# A nanobody against an ACT domain-containing protein

The target is an ACT domain-containing protein from Rhizobium ruizarguesonis.

Target sequence: MVGVILKRQHGEYAIAQLPVLSPIPSWCDGDGFVSVSRGADELSVICLKNRVPARVTSEGDWACFKLEGPISPNESGSIHSIVGQVAENGIEVFVVSTFGGEYIFVRNRDAAASIDCLMAAGHHVT

Starting nanobody, numbered sequentially along the chain: EVQLVESGGGLVQPGGSLRLSCAASGVTLPVILAGWFRQAPGKGREFVATHLRDGGVDRTNYADSVKGRFTISRDNAGNSVYLQMNSLRAEDTAVYYCLFVLDGPRESDPLQRYWGQGTQVTVSS

Predicted complex (target, then binder):
């Protein structure tokens, strides 16, 4: 069974927390993936770690994989299956979905193990 | 413009061998994955074998139905991919398609997929 292609994004990512009424910070914008979410209690920002100011509360060292879709035109990749395969191996994982696709995050220290388990499951990681 | 041309198909008896080739032209970006898929009449396109090149690490992957019988390889430049098919069986009869997956011009650009037009393999007594 052919799985999906995942493309590892360069760099290390952080998820930062700002007060809910904060303006969207200009420092988050730049190369790579950027996600800004305003909930009821916080403004949450995901971007490359090196752009997050030292004074901002953040949790870093995340590796990012972009889901590039299934290899076979007759199959669809399932984000739930991919996340499950990583999580079943004891690896902390989260996902950000966008209109155009999905981005999967694991701790940088777990990136090699995540690649191994995904490839063993029939996915391709580049 | 990238174009893929498969060759090497044909009619062969059970137990025979064929070697498929797929040559890519117009490739100006790195080929990160090359592979073979097949489609029997009335069925969807099925995975056969892939060769992934990731930062100097090469990995091959095979469908369970072809392991030990088929071998995928690529030339040094990675612009051609081959499938050595041994011990062929009637169930291997299909149109075989090659796939090249290229990196985008920039890191943020999506991967680019190119399919060949297919070559017929028929395994029959």
């Amino acid at each position: 069974m052919v799985g999906v292609i995942l493309k590892r994004q360069h760099g290390e990512y952080a998820i930062a927390q700002l007060p809910v009424l904060s303006p969207i910070p200009s420092w988050c914008d730049g190369d790579g993936f950027v996600s800004v979410s305003r909930g009821a209690d916080e403004l949450s920002v995901i971007c490359l770690k090196n752009r997050v100011p030292a004074r901002v509360t953040s949790e870093g060292d995340w590796a990012c994989f972009k889901l590039e879709g299934p290899i076979s035109p007759n199959e669809s990749g399932s984000i739930h299956s991919i996340v499950g395969q990583v999580a079943e191996n004891g690896i902390e994982v989260f996902v950000v979905s966008t209109f155009g696709g999905e981005y999967i995050f694991v701790r940088n220290r777990d990136a090699a193990a995540s690649i191994d388990c995904l490839m063993a499951a029939g996915h391709h990681v580049t | 413009e990238v174009q893929l041309v498969e060759s090497g198909g044909g009619l062969v008896q059970p137990g025979g061998s064929l070697r498929l080739s797929c040559a890519a032209s117009g490739v100006t970006l790195p080929v990160i994955l090359a592979g073979w898929f097949r489609q029997a009449p009335g069925k969807g396109r099925e995975f056969v074998a892939t060769h992934l090149r990731d930062g100097g690490v090469d990995r091959t992957n095979y469908a369970d139905s072809v392991k030990g019988r088929f071998t995928i390889s690529r030339d040094n430049a990675g612009n051609s991919v081959y499938l050595q098919m041994n011990s062929l069986r009637a169930e291997d009869t299909a149109v075989y398609y090659c796939l090249f997956v290229l990196d985008g011009p920039r890191e943020s650009d999506p991967l680019q997929r190119y399919w060949g037009q297919g070559t017929q393999v028929t395994v029959s007594s």

All structures here are computer models of the target with its binder, and all binding outcomes are predictions drawn from them rather than measurements.

## The CDR2 and CDR3 loops

The first mutant combines D54V in CDR2 with S108D in CDR3, and its predicted affinity is higher than that of the starting nanobody. Val54 rests against the target's Thr126, as Asp54 did. Ser108 only grazed the target's Lys66, whereas Asp108 lies against its Gln9 and His10 and forms a hydrogen bond to the His10 backbone. A carboxylate is a good acceptor for such a polar loop, and valine suits the methyl group of threonine, so either substitution could be responsible. This mutant becomes the template, the design on which further substitutions are made.

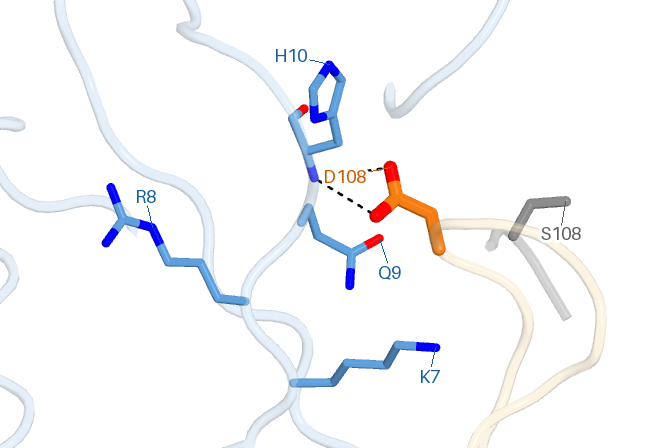
S108D is shown near the target's Lys7, Arg8, Gln9 and His10, with the old side chain in gray, the new one in orange and target residues in blue. These views use one predicted model apiece and draw its polar contacts as dashes; a bond that most other predictions lack is treated as absent in the text.

Adding V57I and R59S, both in CDR2, is computed to be favorable. Position 57 makes no lasting contact with either side chain, and Ser59 hardly reaches the target's Met119, against which Arg59 lay. Elsewhere, the binder's Leu33 gains contact with the target's Ile71. The substituted residues' own contacts do not explain the improvement. Both are carried forward.

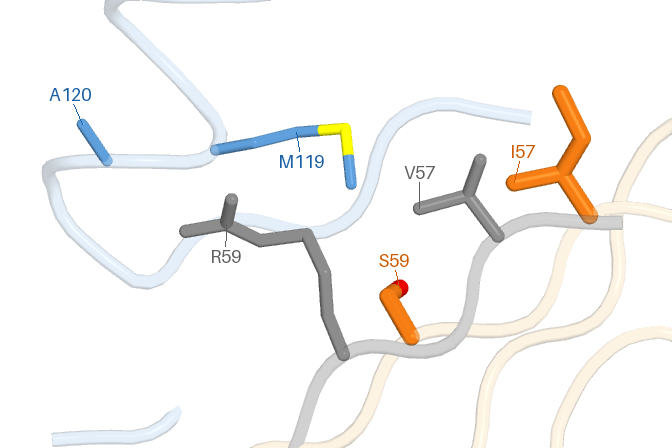
R59S and V57I are shown with the target's Met119 and Ala120.

With L99I and P110N in CDR3, predicted affinity is far lower, and the binder has no reliable placement on the target. In the template, Leu99 just brushes the target's Ile71, and Pro110 its Lys66 and Glu68. Such light contacts suggest that the cause lies in the shape of the loop, although the pair does not reveal which substitution matters. The template is unchanged.

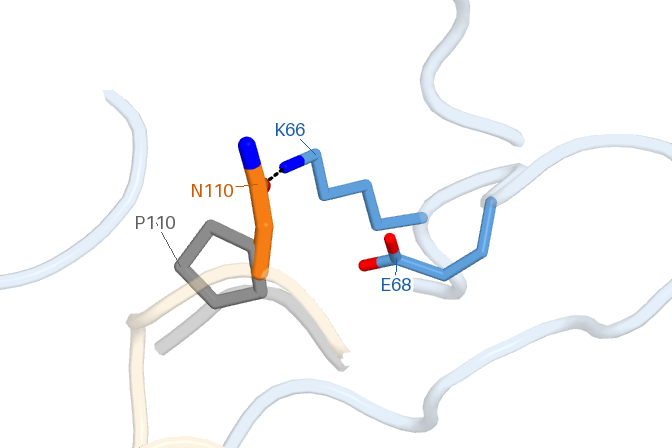
P110N is shown beside the target's Lys66 and Glu68.

The CDR2 substitution V54G is computed to be strongly unfavorable, leaving the arrangement of the complex uncertain. Valine, like aspartate before it, provides a side chain to rest on the target's Thr126. Glycine offers none and also loosens the backbone, and either effect may account for the loss. Val54 stays.

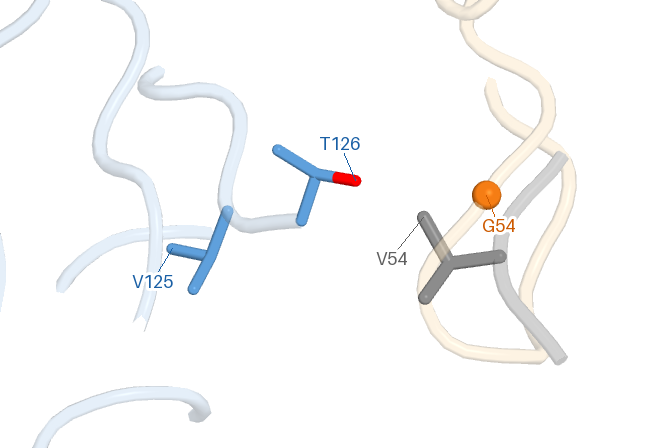
V54G is shown with the target's Val125 and Thr126.

## Around the target's Glu68, Ile71 and His124

Pairing L33F in CDR1 with L99V in CDR3 gives a much lower predicted affinity. Phe33 keeps leucine's contacts with the target's Ile71 and His124 and adds Ile5, while Val99 remains at the fringe of Ile71. The losses appear elsewhere: the binder's Arg45 leaves the target's Pro73, Asn61 loses a hydrogen bond to the target's His124, and Leu111 loses its backbone hydrogen bond to the target's Glu68. The larger ring may displace the binder, though the shorter Val99 could also contribute. Neither substitution is kept.

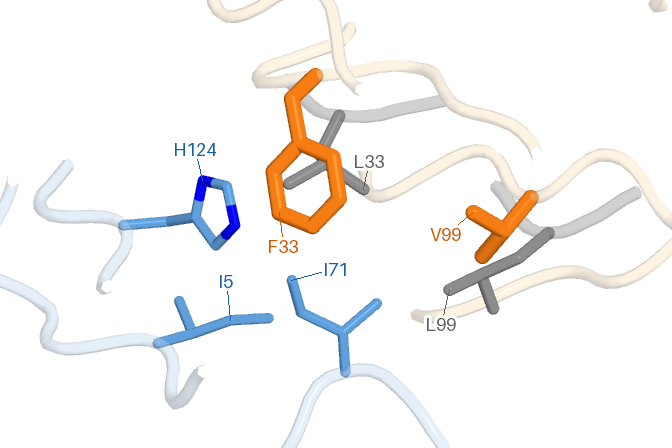
L33F and L99V are shown with the target's Ile5, Ile71 and His124.

For T50H in CDR2 together with R113S in CDR3, predicted affinity again falls far below the template's, and no binding mode can be assigned with confidence. Thr50 forms a hydrogen bond with the target's His124, and Arg113 with the backbone of its Glu68 and Pro70. Histidine is probably too bulky to stand in for threonine, and serine too short to reach the backbone carbonyls as arginine does. Their separate effects are unknown, and both are discarded.

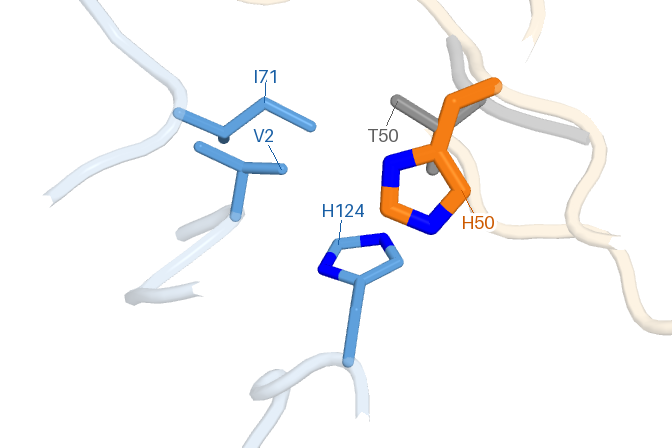
T50H is shown near the target's Val2, Ile71 and His124, with the mutant laid onto the template's pose.

On its own, P110N is computed to be highly unfavorable and yields no dependable model of the complex. It is therefore enough to explain the earlier result with L99I, whose own effect remains open. Since Pro110 scarcely meets the target's Lys66 and Glu68, its likely role is structural: the ring restricts the backbone and may hold CDR3 in shape. The proline is retained.

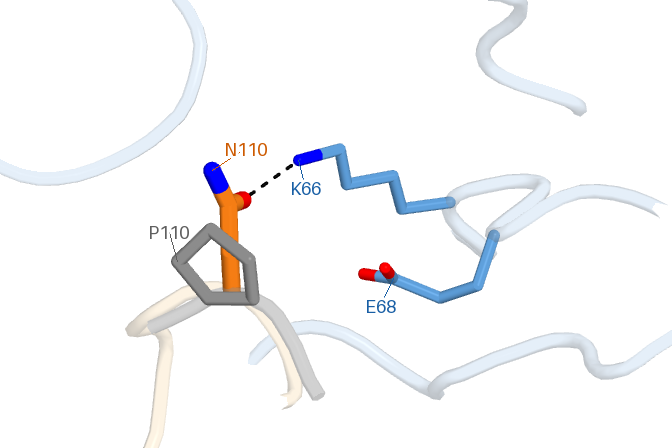
P110N is shown with the target's Lys66 and Glu68.

## CDR1 and the flanking loops

Shortening a CDR1 side chain with I32V makes predicted affinity higher. Val32 sits against the target's Thr126 just as Ile32 did, and the binder's neighboring Leu33 loses contact with the target's Ile71. The smaller branched side chain may fit more comfortably at the end of the target's strand, but the contacts give no clear reason for the gain. Val32 enters the template.

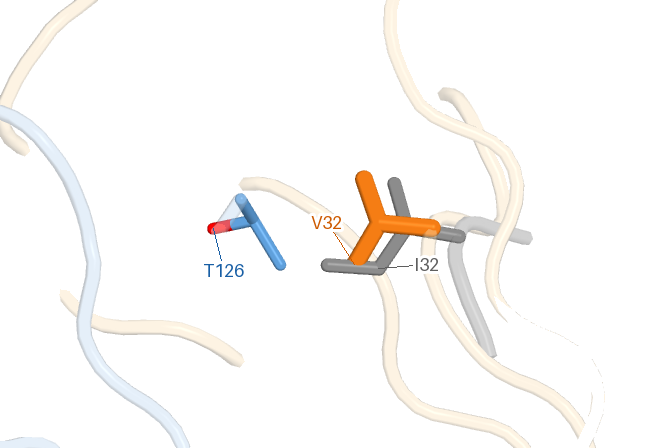
I32V is shown against the target's Thr126.

The CDR3 double mutant D108G and L111S has a far lower predicted affinity, with no trustworthy binding position. In the template, Asp108 engages the target's Gln9 and His10, while Leu111 lies across its Ile5, Lys7 and Glu68 and forms a backbone hydrogen bond with Glu68. Glycine removes the carboxylate, and serine cannot cover isoleucine or the hydrocarbon stems of lysine and glutamate as leucine does. Either loss could unseat the loop, and the template stands.

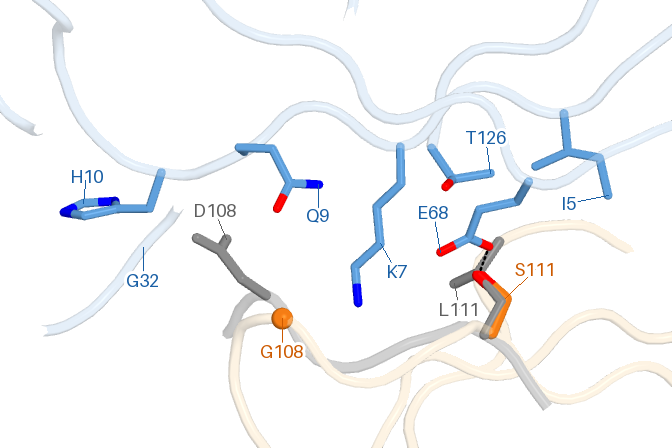
L111S and D108G are shown with target residues including Ile5, Lys7, Gln9, His10 and Glu68.

Restoring the CDR2 arginine with S59R leaves predicted affinity essentially unchanged. Arg59 again lies on the target's Met119, which serine only skims, so this contact seems to bring little net benefit. The earlier gain from V57I and R59S may thus owe more to Ile57, although that substitution has not been tested alone. Ser59 remains.

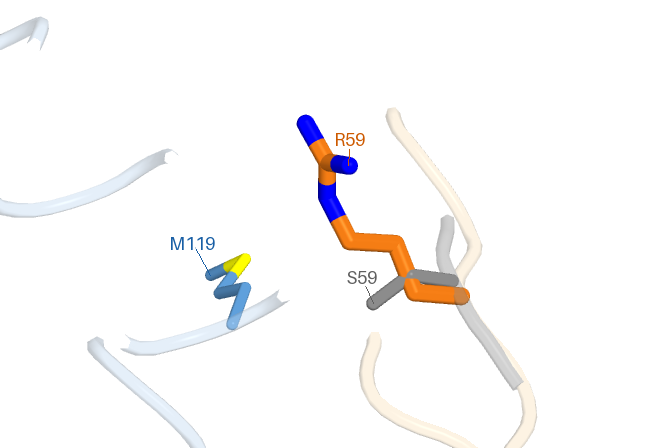
S59R is shown next to the target's Met119.

L33H in CDR1 and T50S in CDR2 are together computed to be very unfavorable, and the position of the binder becomes ill defined. Both original residues touch the target's His124, with Thr50 also forming a hydrogen bond to it and contacting the target's Ile71. Serine keeps the hydroxyl but lacks the methyl group, while histidine puts a polar ring in place of an aliphatic chain. The combination probably weakens the nonpolar packing around His124, and it is set aside.

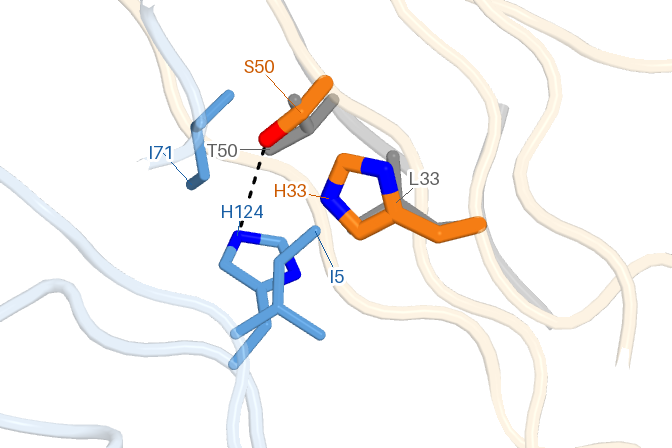
L33H and T50S are shown with the target's Ile5, Ile71 and His124.

## The target's C-terminal strand and His10 loop

Predicted affinity is higher with L33I alone. Where Leu33 contacts only the target's His124, Ile33 also reaches its Ile5, Ile71 and Thr126. The binder's Leu99 settles against the target's Ile71, while Leu52 gives up the target's His124 and Leu111 its Ile5. Leucine and isoleucine are isomers, so the advantage seems to be one of shape: branching close to the backbone may fill this site without the bulk of a ring. The mutant becomes the template.

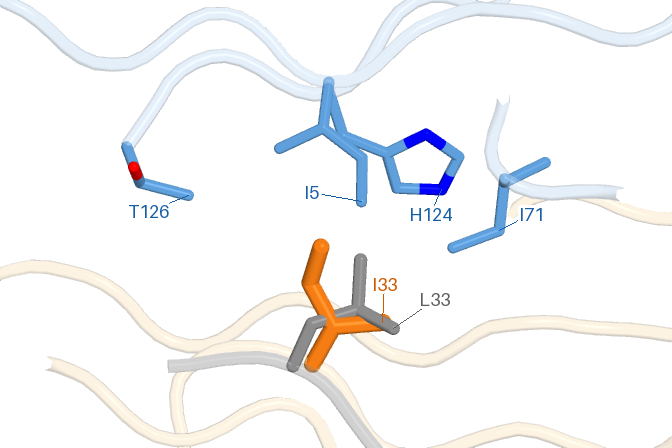
L33I is shown among the target's Ile5, Ile71, His124 and Thr126.

Combining L52F in CDR2 with R106L in CDR3 is computed to be strongly unfavorable. Phe52 extends from the target's Met119 to its His124 and Val125, but the binder's Thr50 loses both its hydrogen bond and its packing with His124. The binder's Leu111 also trades the target's Lys7 for Ile5. Position 106 only brushes that lysine with either side chain. Crowding of Thr50 by the new ring is a plausible cause, though an effect of Leu106 on the loop cannot be excluded. Neither is adopted.

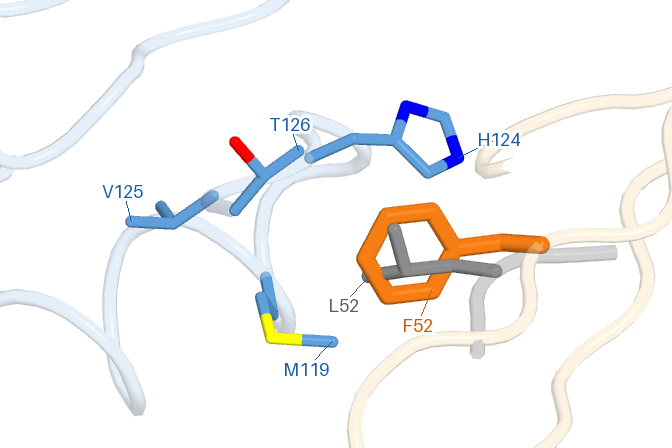
L52F is shown with the target's Met119, His124, Val125 and Thr126.

A mutant carrying I33W in CDR1 and E107M in CDR3 also has a much lower predicted affinity. Trp33 keeps only the target's Ile71 among the partners of Ile33, and Met107 touches the target's His10 without glutamate's hydrogen bond. The binder's Thr50 parts from His124, and its Leu52 from Met119. New contacts, from the binder's Val32 backbone to the target's His124 and from Leu111 to the target's Ile5 and Thr126, apparently do not compensate. The rearrangement suggests that tryptophan is too large, but Met107 may share the blame. The template is kept.

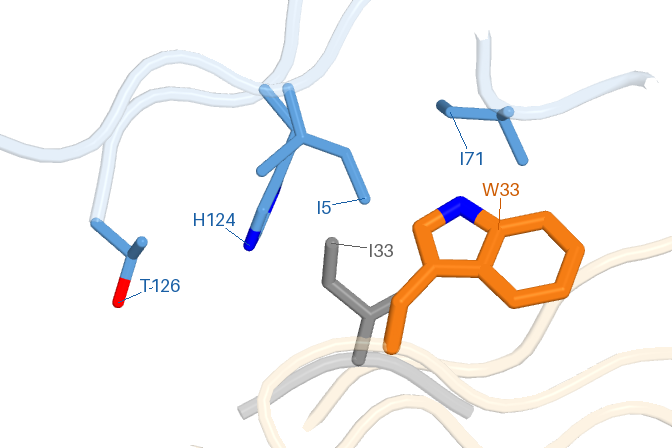
I33W is shown with the target's Ile5, Ile71, His124 and Thr126.

E107D in CDR3 is computed to be about neutral. The shorter Asp107 still lies against the target's His10 but no longer forms a hydrogen bond with it. That bond therefore seems dispensable, at least when the negative charge is preserved. Glu107 stays in place.

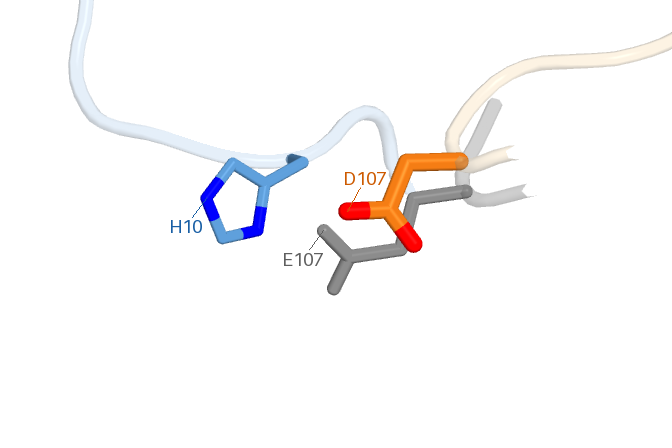
E107D is shown beside the target's His10.

## What the target wants from a binder

The best design is the template that acquired L33I, and it also carries I32V, D54V, V57I, R59S and S108D. Its interface is modeled with confidence, and its predicted affinity is far higher than that of the starting nanobody.

Final sequence: EVQLVESGGGLVQPGGSLRLSCAASGVTLPVVIAGWFRQAPGKGREFVATHLRVGGIDSTNYADSVKGRFTISRDNAGNSVYLQMNSLRAEDTAVYYCLFVLDGPREDDPLQRYWGQGTQVTVSS

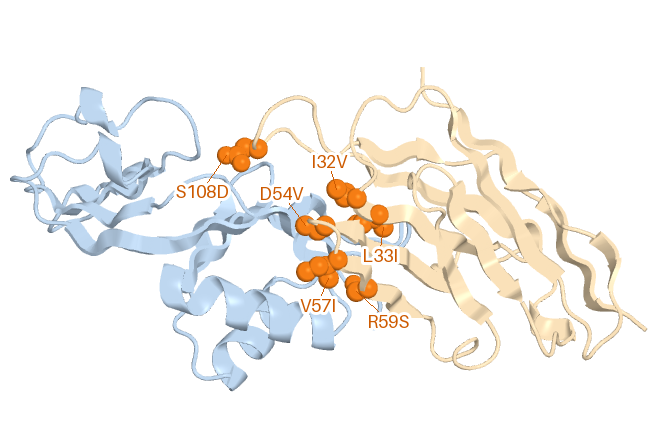
The whole final complex is shown with the target in pale blue, the binder in pale orange and the side chains that differ from the start as orange spheres.

The predictions favor compact aliphatic side chains along the target's C-terminal end. The binder's Ile33 bridges the target's Ile5, Ile71, His124 and Thr126, its Val32 and Val54 rest on Thr126, and its Leu52 covers Met119. Beside them, the binder's Thr50 supplies a hydrogen bond to His124.

In CDR3, the favored design presents acidic residues to the target's polar N-terminal segment, with Asp103 forming a salt bridge to Lys7 and Glu107 and Asp108 meeting His10. The binder's Pro110 appears to shape the loop, while Leu111 and Arg113 bond to the target's Glu68, and Arg113 also to Pro70. The framework's Phe37, Arg45 and Trp115, never varied here, cover the target's loop from Ile71 to Asn74.

The predictions tolerate serine or arginine at binder position 59 and either acidic residue at 107. They disfavor glycine at 54 and asparagine at 110. Rings at 33, 50 or 52, and small side chains replacing Leu111 or Arg113, also look best avoided, although each was tested only alongside another substitution. On this surface, a close fit that preserves neighboring hydrogen bonds is predicted to serve better than added bulk.